# A nanobody against a DUF4168 domain

How does a nanobody's set of loops grip a largely helical surface where methionines and leucines mingle with polar side chains and open backbone? Burying nonpolar surface is generally favorable, but a polar group that loses its water needs a new partner.

The target is a DUF4168 domain-containing protein from Ignavibacteriota: MKIRTVAMLLSISMFAAAFTVTGYGSSADDAMAVMKEYVETLESIKTVDDANAMKGKLQELGKKLSEMNGTEAEAQKLAEDPEFSELTQKMMNEVGRLMKDSEIGPIVTEAMQSISN

The starting nanobody is: QVQLVESGGGLVQAGGSLRLSCAASGYIFSIGWVGWYRQAPGKERELVAGIDLLIGTTYYADSVKGRFTISRDNAKNTVYLQMNSLKPEDTAVYYCAARYFYFPSIEYWGQGTQVTVSS

The predicted pose of the binder on its target:
Amino acid sequence: MKIRTVAMLLSISMFAAAFTVTGYGSSADDAMAVMKEYVETLESIKTVDDANAMKGKLQELGKKLSEMNGTEAEAQKLAEDPEFSELTQKMMNEVGRLMKDSEIGPIVTEAMQSISN
Amino acid sequence: QVQLVESGGGLVQAGGSLRLSCAASGYIFSIGWVGWYRQAPGKERELVAGIDLLIGTTYYADSVKGRFTISRDNAKNTVYLQMNSLKPEDTAVYYCAARYFYFPSIEYWGQGTQVTVSS
């Protein structure tokens, strides 16, 4: 089993974390802020040099998202928020753009994968 | 809230093929991962295949590599599991599960679809 998938599957803490509200103090507001910065960072990447410069920031922001916890009600509130929906769509579009570039794509893929173990 | 519905299960002879579908409804733009799990009677549920919806990478359990393929159709909000060269040991209830990009401890599960592979 791959480390990334194993980290997602071996989250016995995922069951425990479903019963805790931890993170940066406010789950929904913190997730919104991190997503805004994540999308802005992806949008800033135009060249291979940009991708290399932003790799660490992408890894940091992804780690913040992966460590956030909230209730199902808070998760649903974000899922229904039009602003958050727009950010998610922008993220997917920007990832699609970056993945098509043969030099930038591998850097961004690694940045977005390397957080989980 | 997200709802997941599996379909495509059934009875098939060993060596045959089935295609499972996991259709998502409700608010789906925040889903970052979809996995297919299976559970045979008396056994623990195990991850069979998964797909990261953001970057497109896939995972397969060793027991299904080369035989099963996970894929997605974004226009239909559906994730598929193509199961080829089926063996009796693939007999199980198959479930799809999804997670958001955030709050990764929260998972949504489908009801399951039975796959039976006869020899």
């Amino acid at each position: 089993m791959k480390i990334r998938t194993v980290a997602m599957l071996l989250s016995i803490s995922m069951f425990a974390a479903a019963f805790t509200v931890t993170g940066y103090g406010s789950s929904a507001d913190d997730a919104m802020a991190v997503m805004k910065e994540y999308v802005e960072t992806l949008e800033s990447i135009k060249t291979v040099d940009d991708a290399n410069a932003m790799k660490g920031k992408l890894q940091e922001l992804g780690k913040k998202l992966s460590e956030m916890n909230g209730t199902e009600a808070e998760a649903q509130k974000l899922a229904e928020d039009p602003e958050f929906s727009e950010l998610t769509q922008k993220m997917m579009n920007e990832v699609g753009r970056l993945m098509k570039d043969s030099e930038i794509g591998p850097i961004v893929t690694e940045a977005m994968q390397s957080i989980s173990n | 809230q997200v709802q997941l519905v599996e379909s495509g299960g059934g009875l098939v002879q060993a060596g045959g093929s089935l295609r499972l579908s996991c259709a998502a409804s409700g608010y789906i733009f925040s889903i970052g991962w979809v996995g297919w799990y299976r559970q045979a009677p008396g056994k623990e549920r195990e991850l069979v295949a998964g797909i990261d919806l953001l970057i497109g990478t896939t995972y397969y359990a060793d027991s299904v590599k080369g035989r099963f393929t996970i894929s997605r159709d974004n226009a239909k909000n559906t994730v598929y599991l193509q199961m080829n060269s089926l063996k009796p040991e693939d007999t199980a209830v198959y479930y799809c599960a999804a997670r958001y990009f955030y709050f990764p401890s929260i998972e949504y599960w489908g009801q399951g679809t039975q796959v039976t592979v006869s020899s």

All structures and binding effects described here are computed predictions, and none has been measured. Residues are numbered sequentially along each chain, not by an antibody scheme. Every substitution is in the binder, and each trial is compared with the parent sequence, the best design up to that point.

## CDR3 and its neighbors

Is the I55L + Y59L + F103K variant predicted to bind more strongly or more weakly than the parent sequence? Far more weakly. In the parent, Ile55 of CDR2 lies against target Met99, Met112 and Gln113, while Tyr59 has no steady partner. Phe103 of CDR3 nestles among target residues including Met68, Gly70, Ala75 and Leu78. Burying a lysine there could be costly, but the variant cannot be placed reliably, and no single substitution can be blamed.

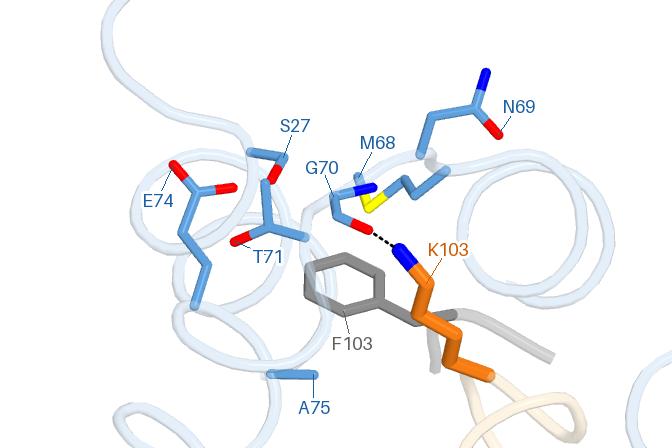
F103K near target Met68, Gly70 and Ala75, with the old side chain gray, the new one orange and target residues blue. Only one of the repeated predictions is pictured each time, with dashes for its possible hydrogen bonds; the discussion ignores those that don't recur across predictions.

Is F29S + S105F + I106Y likely to harm binding? Yes, it is likely harmful. Ser29 in CDR1 stays peripheral, while Phe105 and Tyr106 in CDR3 make fuller contact around target Gly70 and Glu72. The binder shifts, however, and its Tyr102 loses target Leu78 and Phe84. The added bulk may displace existing packing.

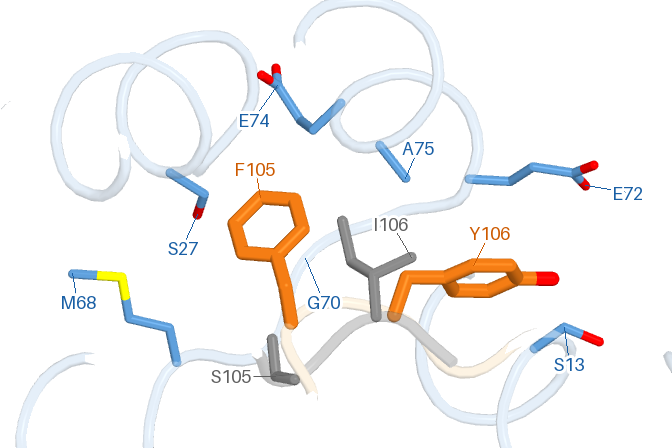
S105F + I106Y near target Ser27, Met68 and Glu72, with the old binder overlaid on the new pose.

Does the prediction say that R99L + F101E + E107M helps, hurts or is neutral? It hurts badly, and no dependable complex emerges. In CDR3, Arg99 and Glu107 have no steady target partners, but Phe101 rests against target Thr88 and Met91. A carboxylate on that nonpolar surface is a plausible culprit, though untested alone.

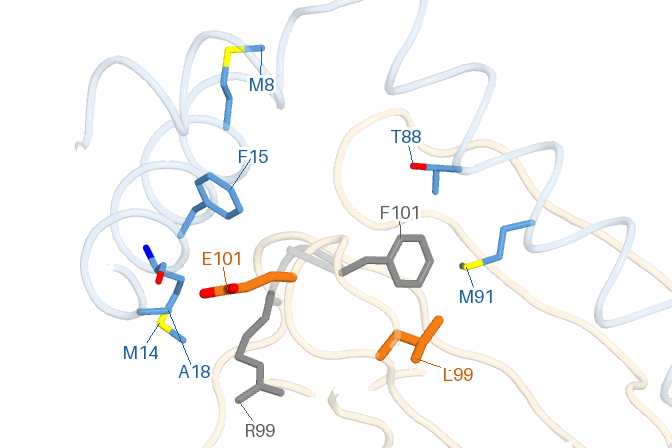
F101E and R99L, shown with target Met14, Phe15, Thr88 and Met91.

Where does Y102T belong: predicted stronger binder, weaker binder or no change? No change. Tyr102 hydrogen-bonds to the backbone of target Ala75 and Ala79 and contacts Leu78 and Phe84. Threonine loses the bonds but keeps the latter two contacts, and a shift brings binder Phe101 against target Tyr38 and Leu65. The bonds appear dispensable, but the parent sequence stays.

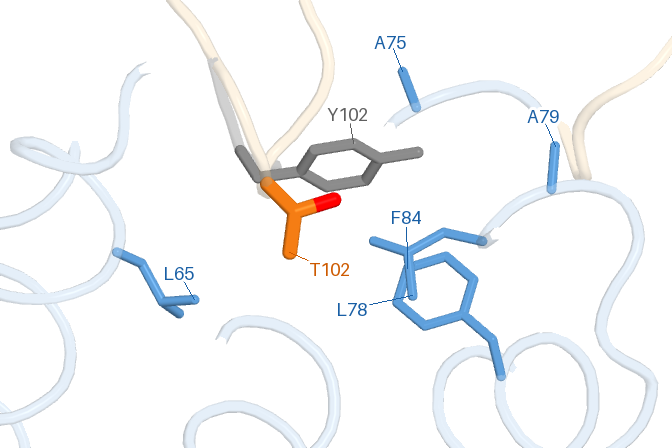
Y102T beside target Ala75, Leu78, Ala79 and Phe84.

Should Y100K + F101I make a stronger or a weaker binder? A much weaker one is predicted, with no trustworthy pose. The parent's Tyr100 covers target Ala75 and Ala79, which offer lysine no countercharge, and isoleucine may fill the space of the Phe101 ring poorly. Either could matter.

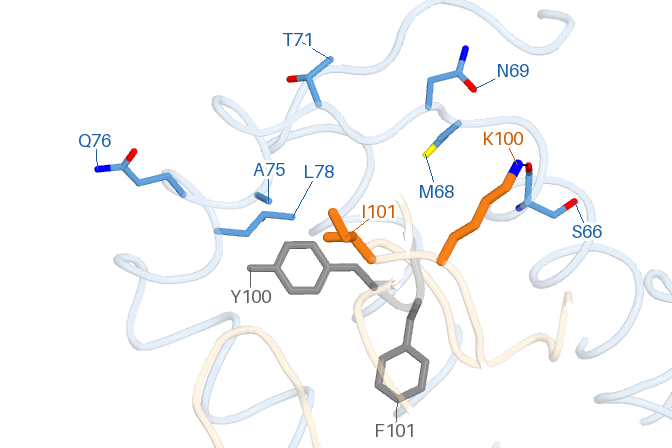
F101I and Y100K, shown with target Met68, Ala75, Gln76 and Leu78.

## CDR1 alongside CDR3

Is Y27A + F29G + Y102S expected to harm binding? Yes. In CDR1, Ala27 still reaches target Ala79, and Gly29 only grazes Thr88. Ser102 merely brushes target Leu78 and Phe84, which threonine held. Thinner packing may contribute, as may a floppier CDR1.

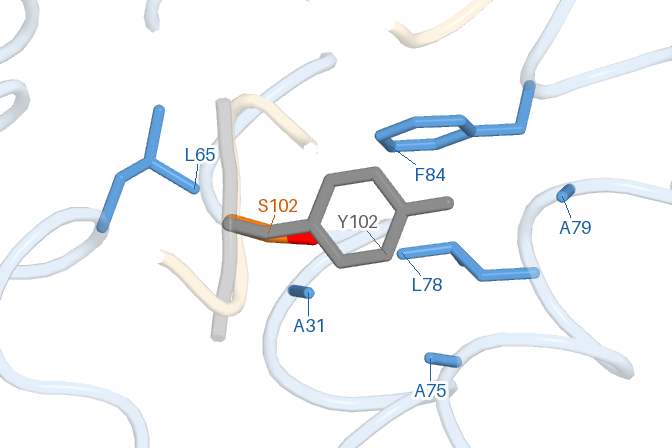
Y102S near target Leu65, Leu78 and Phe84.

How does F29D + F103M rate in the prediction: helpful, harmful or neutral? Helpful. Asp29, like the phenylalanine before it, only skims target Ser85 and Thr88. Met103 keeps much of the old ring's site, including target Ser27, Met68 and Ala75, and adds a backbone-to-backbone hydrogen bond with Leu65. Binder Leu54 and Phe101 gain target Ile115 and Leu65, respectively. Flexible methionine may let the loop settle better, although the two substitutions share the credit. Both enter the parent sequence.

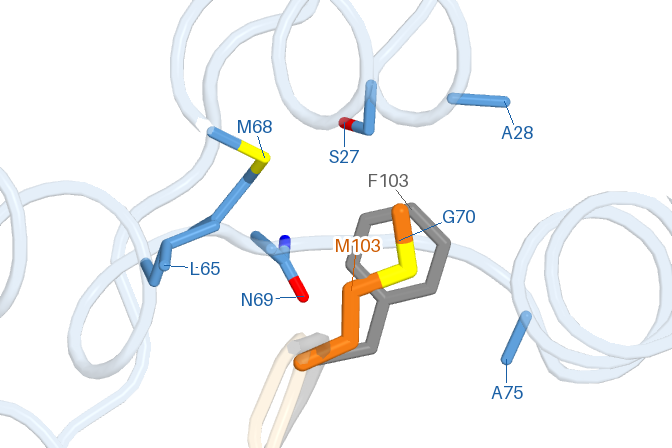
F103M among target Ser27, Leu65, Met68 and Ala75.

Would Y27D + P104L + S105Y be predicted as stronger, weaker or unchanged? Far weaker, with no reliable placement. In the parent, Tyr27 lies against target Ala79 and Glu80, Pro104 meets Ser66, and Ser105 sits lightly by Asn69 and Gly70. Aspartate could repel Glu80, while losing proline and adding a ring could distort CDR3.

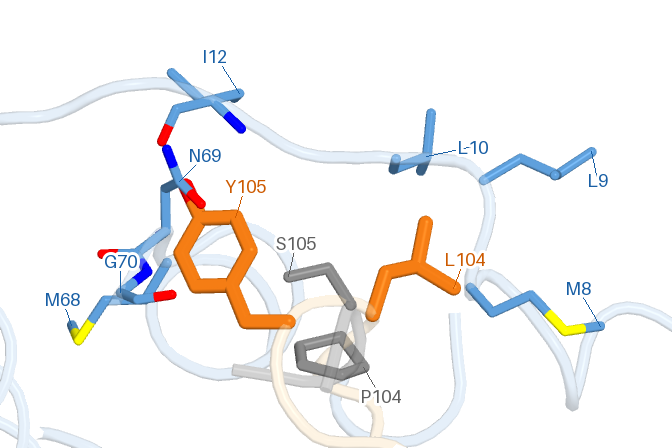
S105Y and P104L near target Met68, Asn69 and Gly70, with the variant overlaid on the earlier pose.

Is Y100L + F101W modelled as stronger or weaker than the parent sequence? Neither, it is about on par and is not kept. Leu100 retains only a light touch on target Ala75. Trp101 keeps Met35, Leu65, Phe84, Thr88 and Met91 of the target, losing Ile115. That pocket seems to accept a larger aromatic ring.

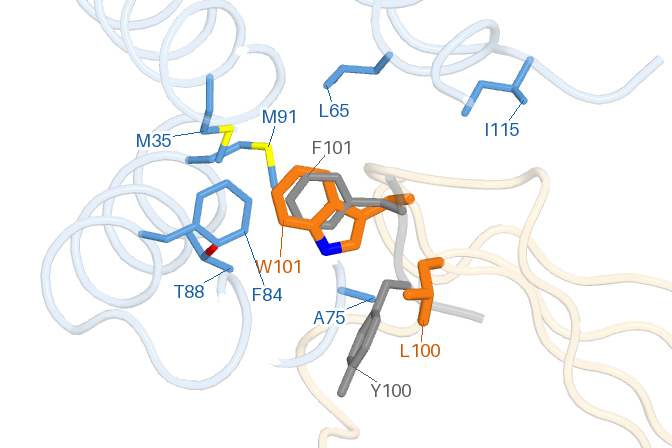
F101W and Y100L with target Met35, Ala75, Phe84 and Met91.

## The target's chain ends and central loop

Is D52K likely to harm binding? No, it is likely beneficial. Asp52 in CDR2 hydrogen-bonds to target Ser116. Lysine instead bonds to the backbone of Gln113 and to the final residue, Asn117, while binder Thr57 gains a bond to Gln113. Binder Leu54 loses target Met112. A long, positive donor probably suits the carbonyl-rich end of a helix better than a short acid does. D52K joins the parent sequence.

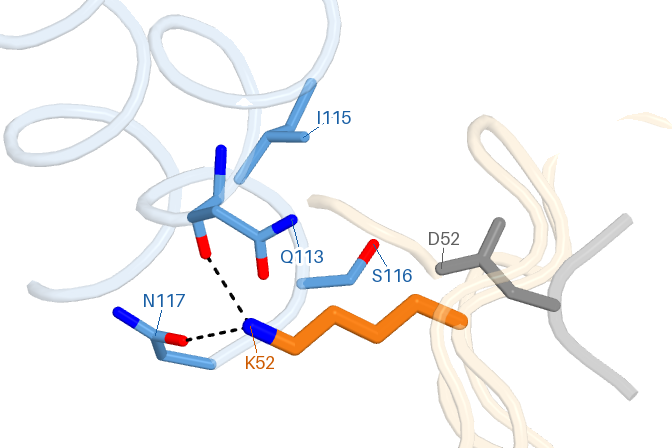
D52K beside target Gln113, Ser116 and Asn117.

Is Y27E + R99S + F101W predicted to help, hurt or be neutral? It hurts greatly, leaving the pose unresolved. Trp101 was tolerated alongside Leu100, so suspicion falls more on the other two. Glu27 brings an acid near target Glu80, and Ser99 removes an arginine that grazes Asn117 and might also support the loop.

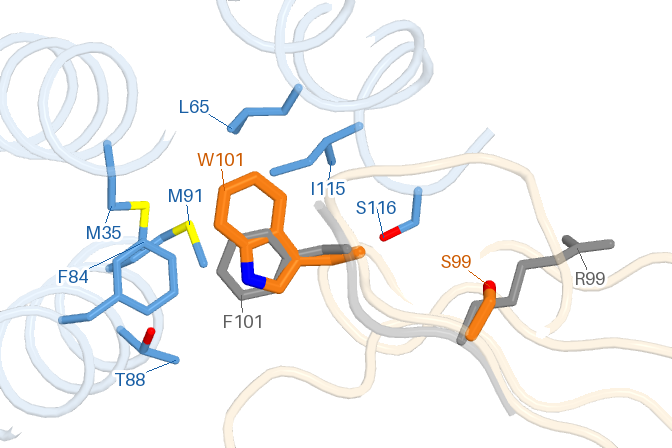
F101W and R99S near target Met35, Met91 and Ser116, with the variant overlaid on the earlier pose.

Which prediction fits R99Y + S105M + I106Y: stronger, weaker or no change? Weaker. Tyr99 and Met105, replacing residues with only light contact, hydrogen-bond to target Arg4, and Tyr106 adds Met1 to its Thr71 and Glu72 contacts. Yet binder Arg45 now sits near the like-charged target Lys2, and binder Phe101 loses Leu65. Recruiting the target's N-terminus may cost more than it returns.

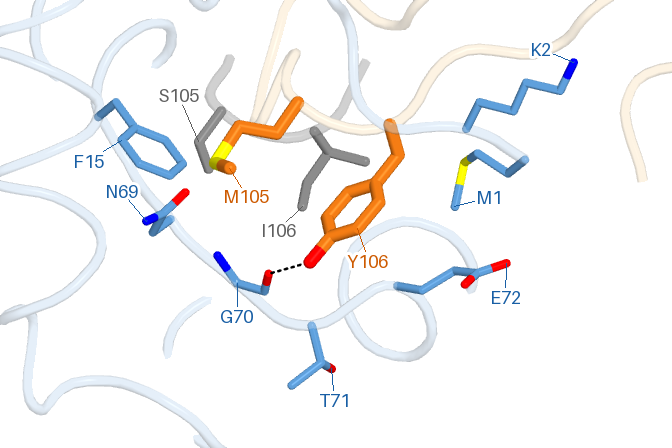
I106Y and S105M with target Met1, Lys2, Asn69 and Glu72.

Is K52L + Y100R + M103A expected to bind more strongly or more weakly? Far more weakly, and in a different pose. Leu52 gives up lysine's hydrogen bonds and lands by target Leu65 and Ser66. Arg100 bonds to target Gln76, but Ala103 scarcely reaches methionine's former site. Two anchors are probably lost together.

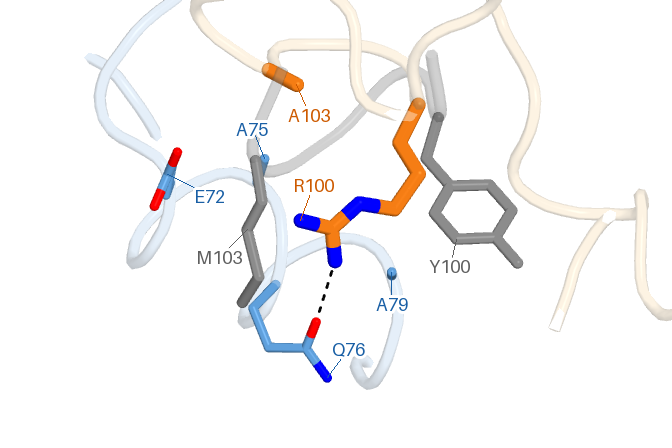
M103A and Y100R near target Ala75, Gln76 and Ala79, with the old binder overlaid on the new pose.

## Where CDR1 and CDR3 flank the target's helices

Is G32S + Y102F + M103Q likely to harm binding? Yes, severely. In CDR1, Ser32 loses glycine's backbone hydrogen bond to target Ser116. The binder shifts: Phe102 moves into much of position 103's former site, polar Gln103 bonds to the backbone of target Gly70 and Thr71, and binder Ile55 loses Met99 and Gln113. The new contacts apparently cannot make up for the old arrangement.

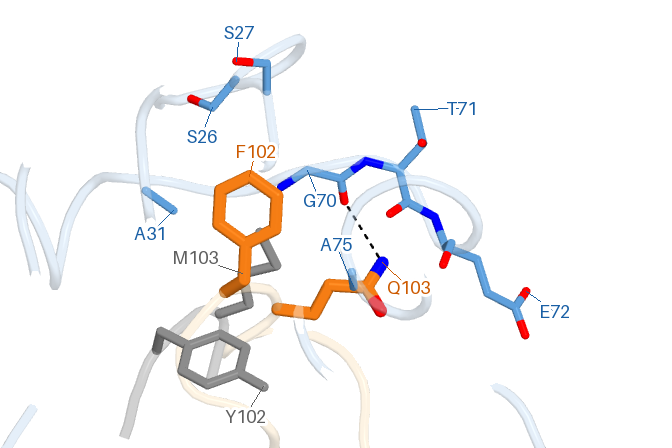
Y102F and M103Q near target Ser27, Gly70, Thr71 and Ala75.

What is the predicted effect of W33Y + Y102F: helpful, harmful or neutral? Neutral, so neither is kept. Tyr33 in CDR1 brushes target Ser116 as tryptophan did. Phe102 preserves contact with target Ala75, Leu78 and Phe84 without the hydroxyl's bonds. This suggests that Y102F was not, by itself, the problem in the preceding trial.

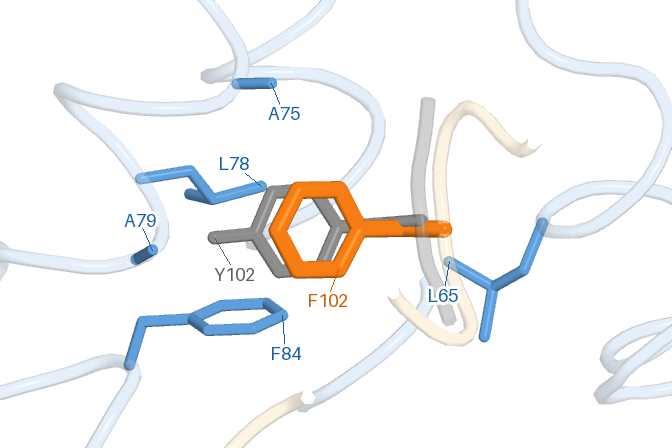
Y102F among target Ala75, Leu78, Ala79 and Phe84.

Does Y27L + F101S + M103L sort as a predicted stronger binder, weaker binder or no change? A weaker binder. In a shifted pose, Leu27 still meets target Ala79 and Glu80, and Leu103 keeps Gly70, Glu74 and Ala75. Ser101, however, abandons target Met35, Phe84, Thr88 and Met91. Emptying that pocket is the likeliest cause.

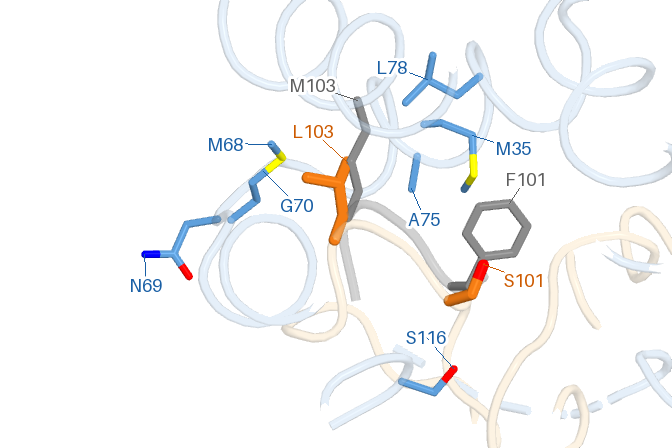
M103L and F101S with target Met35, Met68, Gly70 and Ala75.

Is W33Y + Y100L + Y102F predicted to be stronger or weaker than the parent sequence? Stronger, and all three are kept. Tyr33 stays peripheral, Leu100 only grazes target Ala75, and Phe102 holds Ala75, Leu78 and Phe84. Binder Asp29 gains a hydrogen bond to target Gln89. Since W33Y + Y102F was neutral on the same parent, Y100L makes the difference here, although it brought no gain when paired with F101W. Leucine's own sparse contacts do not explain the improvement.

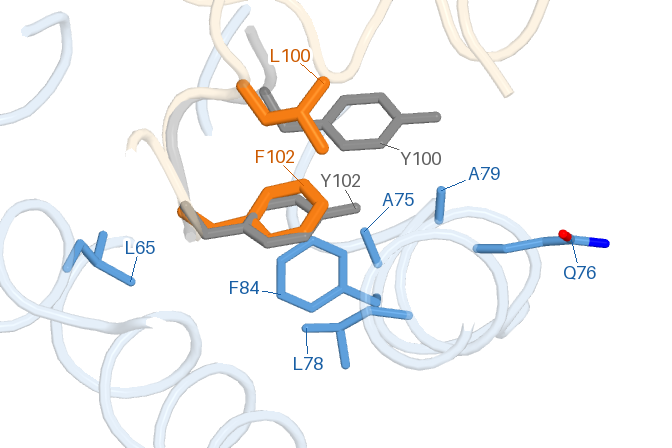
Y102F and Y100L near target Ala75, Gln76, Leu78 and Phe84.

## What the target asks of a binder

The best design carries F29D + W33Y + D52K + Y100L + Y102F + F103M. It has a confidently modelled interface and is predicted to bind far better than the start.

Its sequence is: QVQLVESGGGLVQAGGSLRLSCAASGYIDSIGYVGWYRQAPGKERELVAGIKLLIGTTYYADSVKGRFTISRDNAKNTVYLQMNSLKPEDTAVYYCAARLFFMPSIEYWGQGTQVTVSS

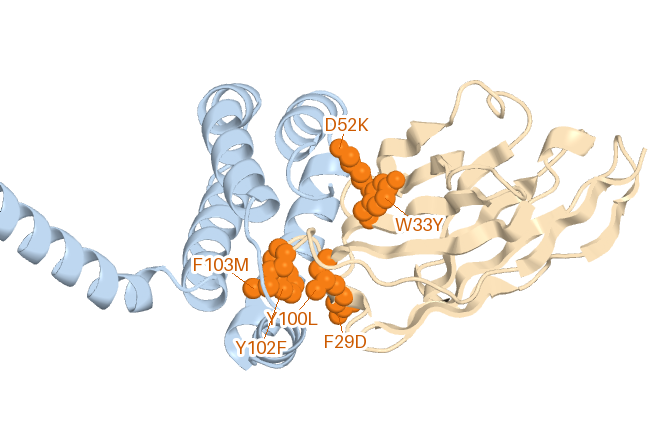
The final complex, with the target pale blue, the binder pale orange and side chains that differ from the start as orange spheres.

The predictions favor a nonpolar core in CDR3. Position 101 suits an aromatic ring against target Met35, Phe84 and Met91. Position 102 needs enough nonpolar surface to reach Leu78 and Phe84, but no hydroxyl. Methionine suits position 103, beside target Gly70 and Ala75, and leucine can serve at 100.

In CDR2, the favored designs keep Leu54 and Ile55 against the target's methionine-rich surface, with Lys52 donating hydrogen bonds near its C-terminus. Lys52 is the only gain traced to a lone substitution. They also retain binder Tyr27, Gly32, Arg99 and Pro104, and accept Asp29 at the rim.

The predictions argue against charges at positions 100, 101 and 103, small side chains at 101 and 103, acids at 27 and bulk at 105. These warnings come from combined substitutions, so each remains an inference. Extra contacts are a poor guide when they displace the core.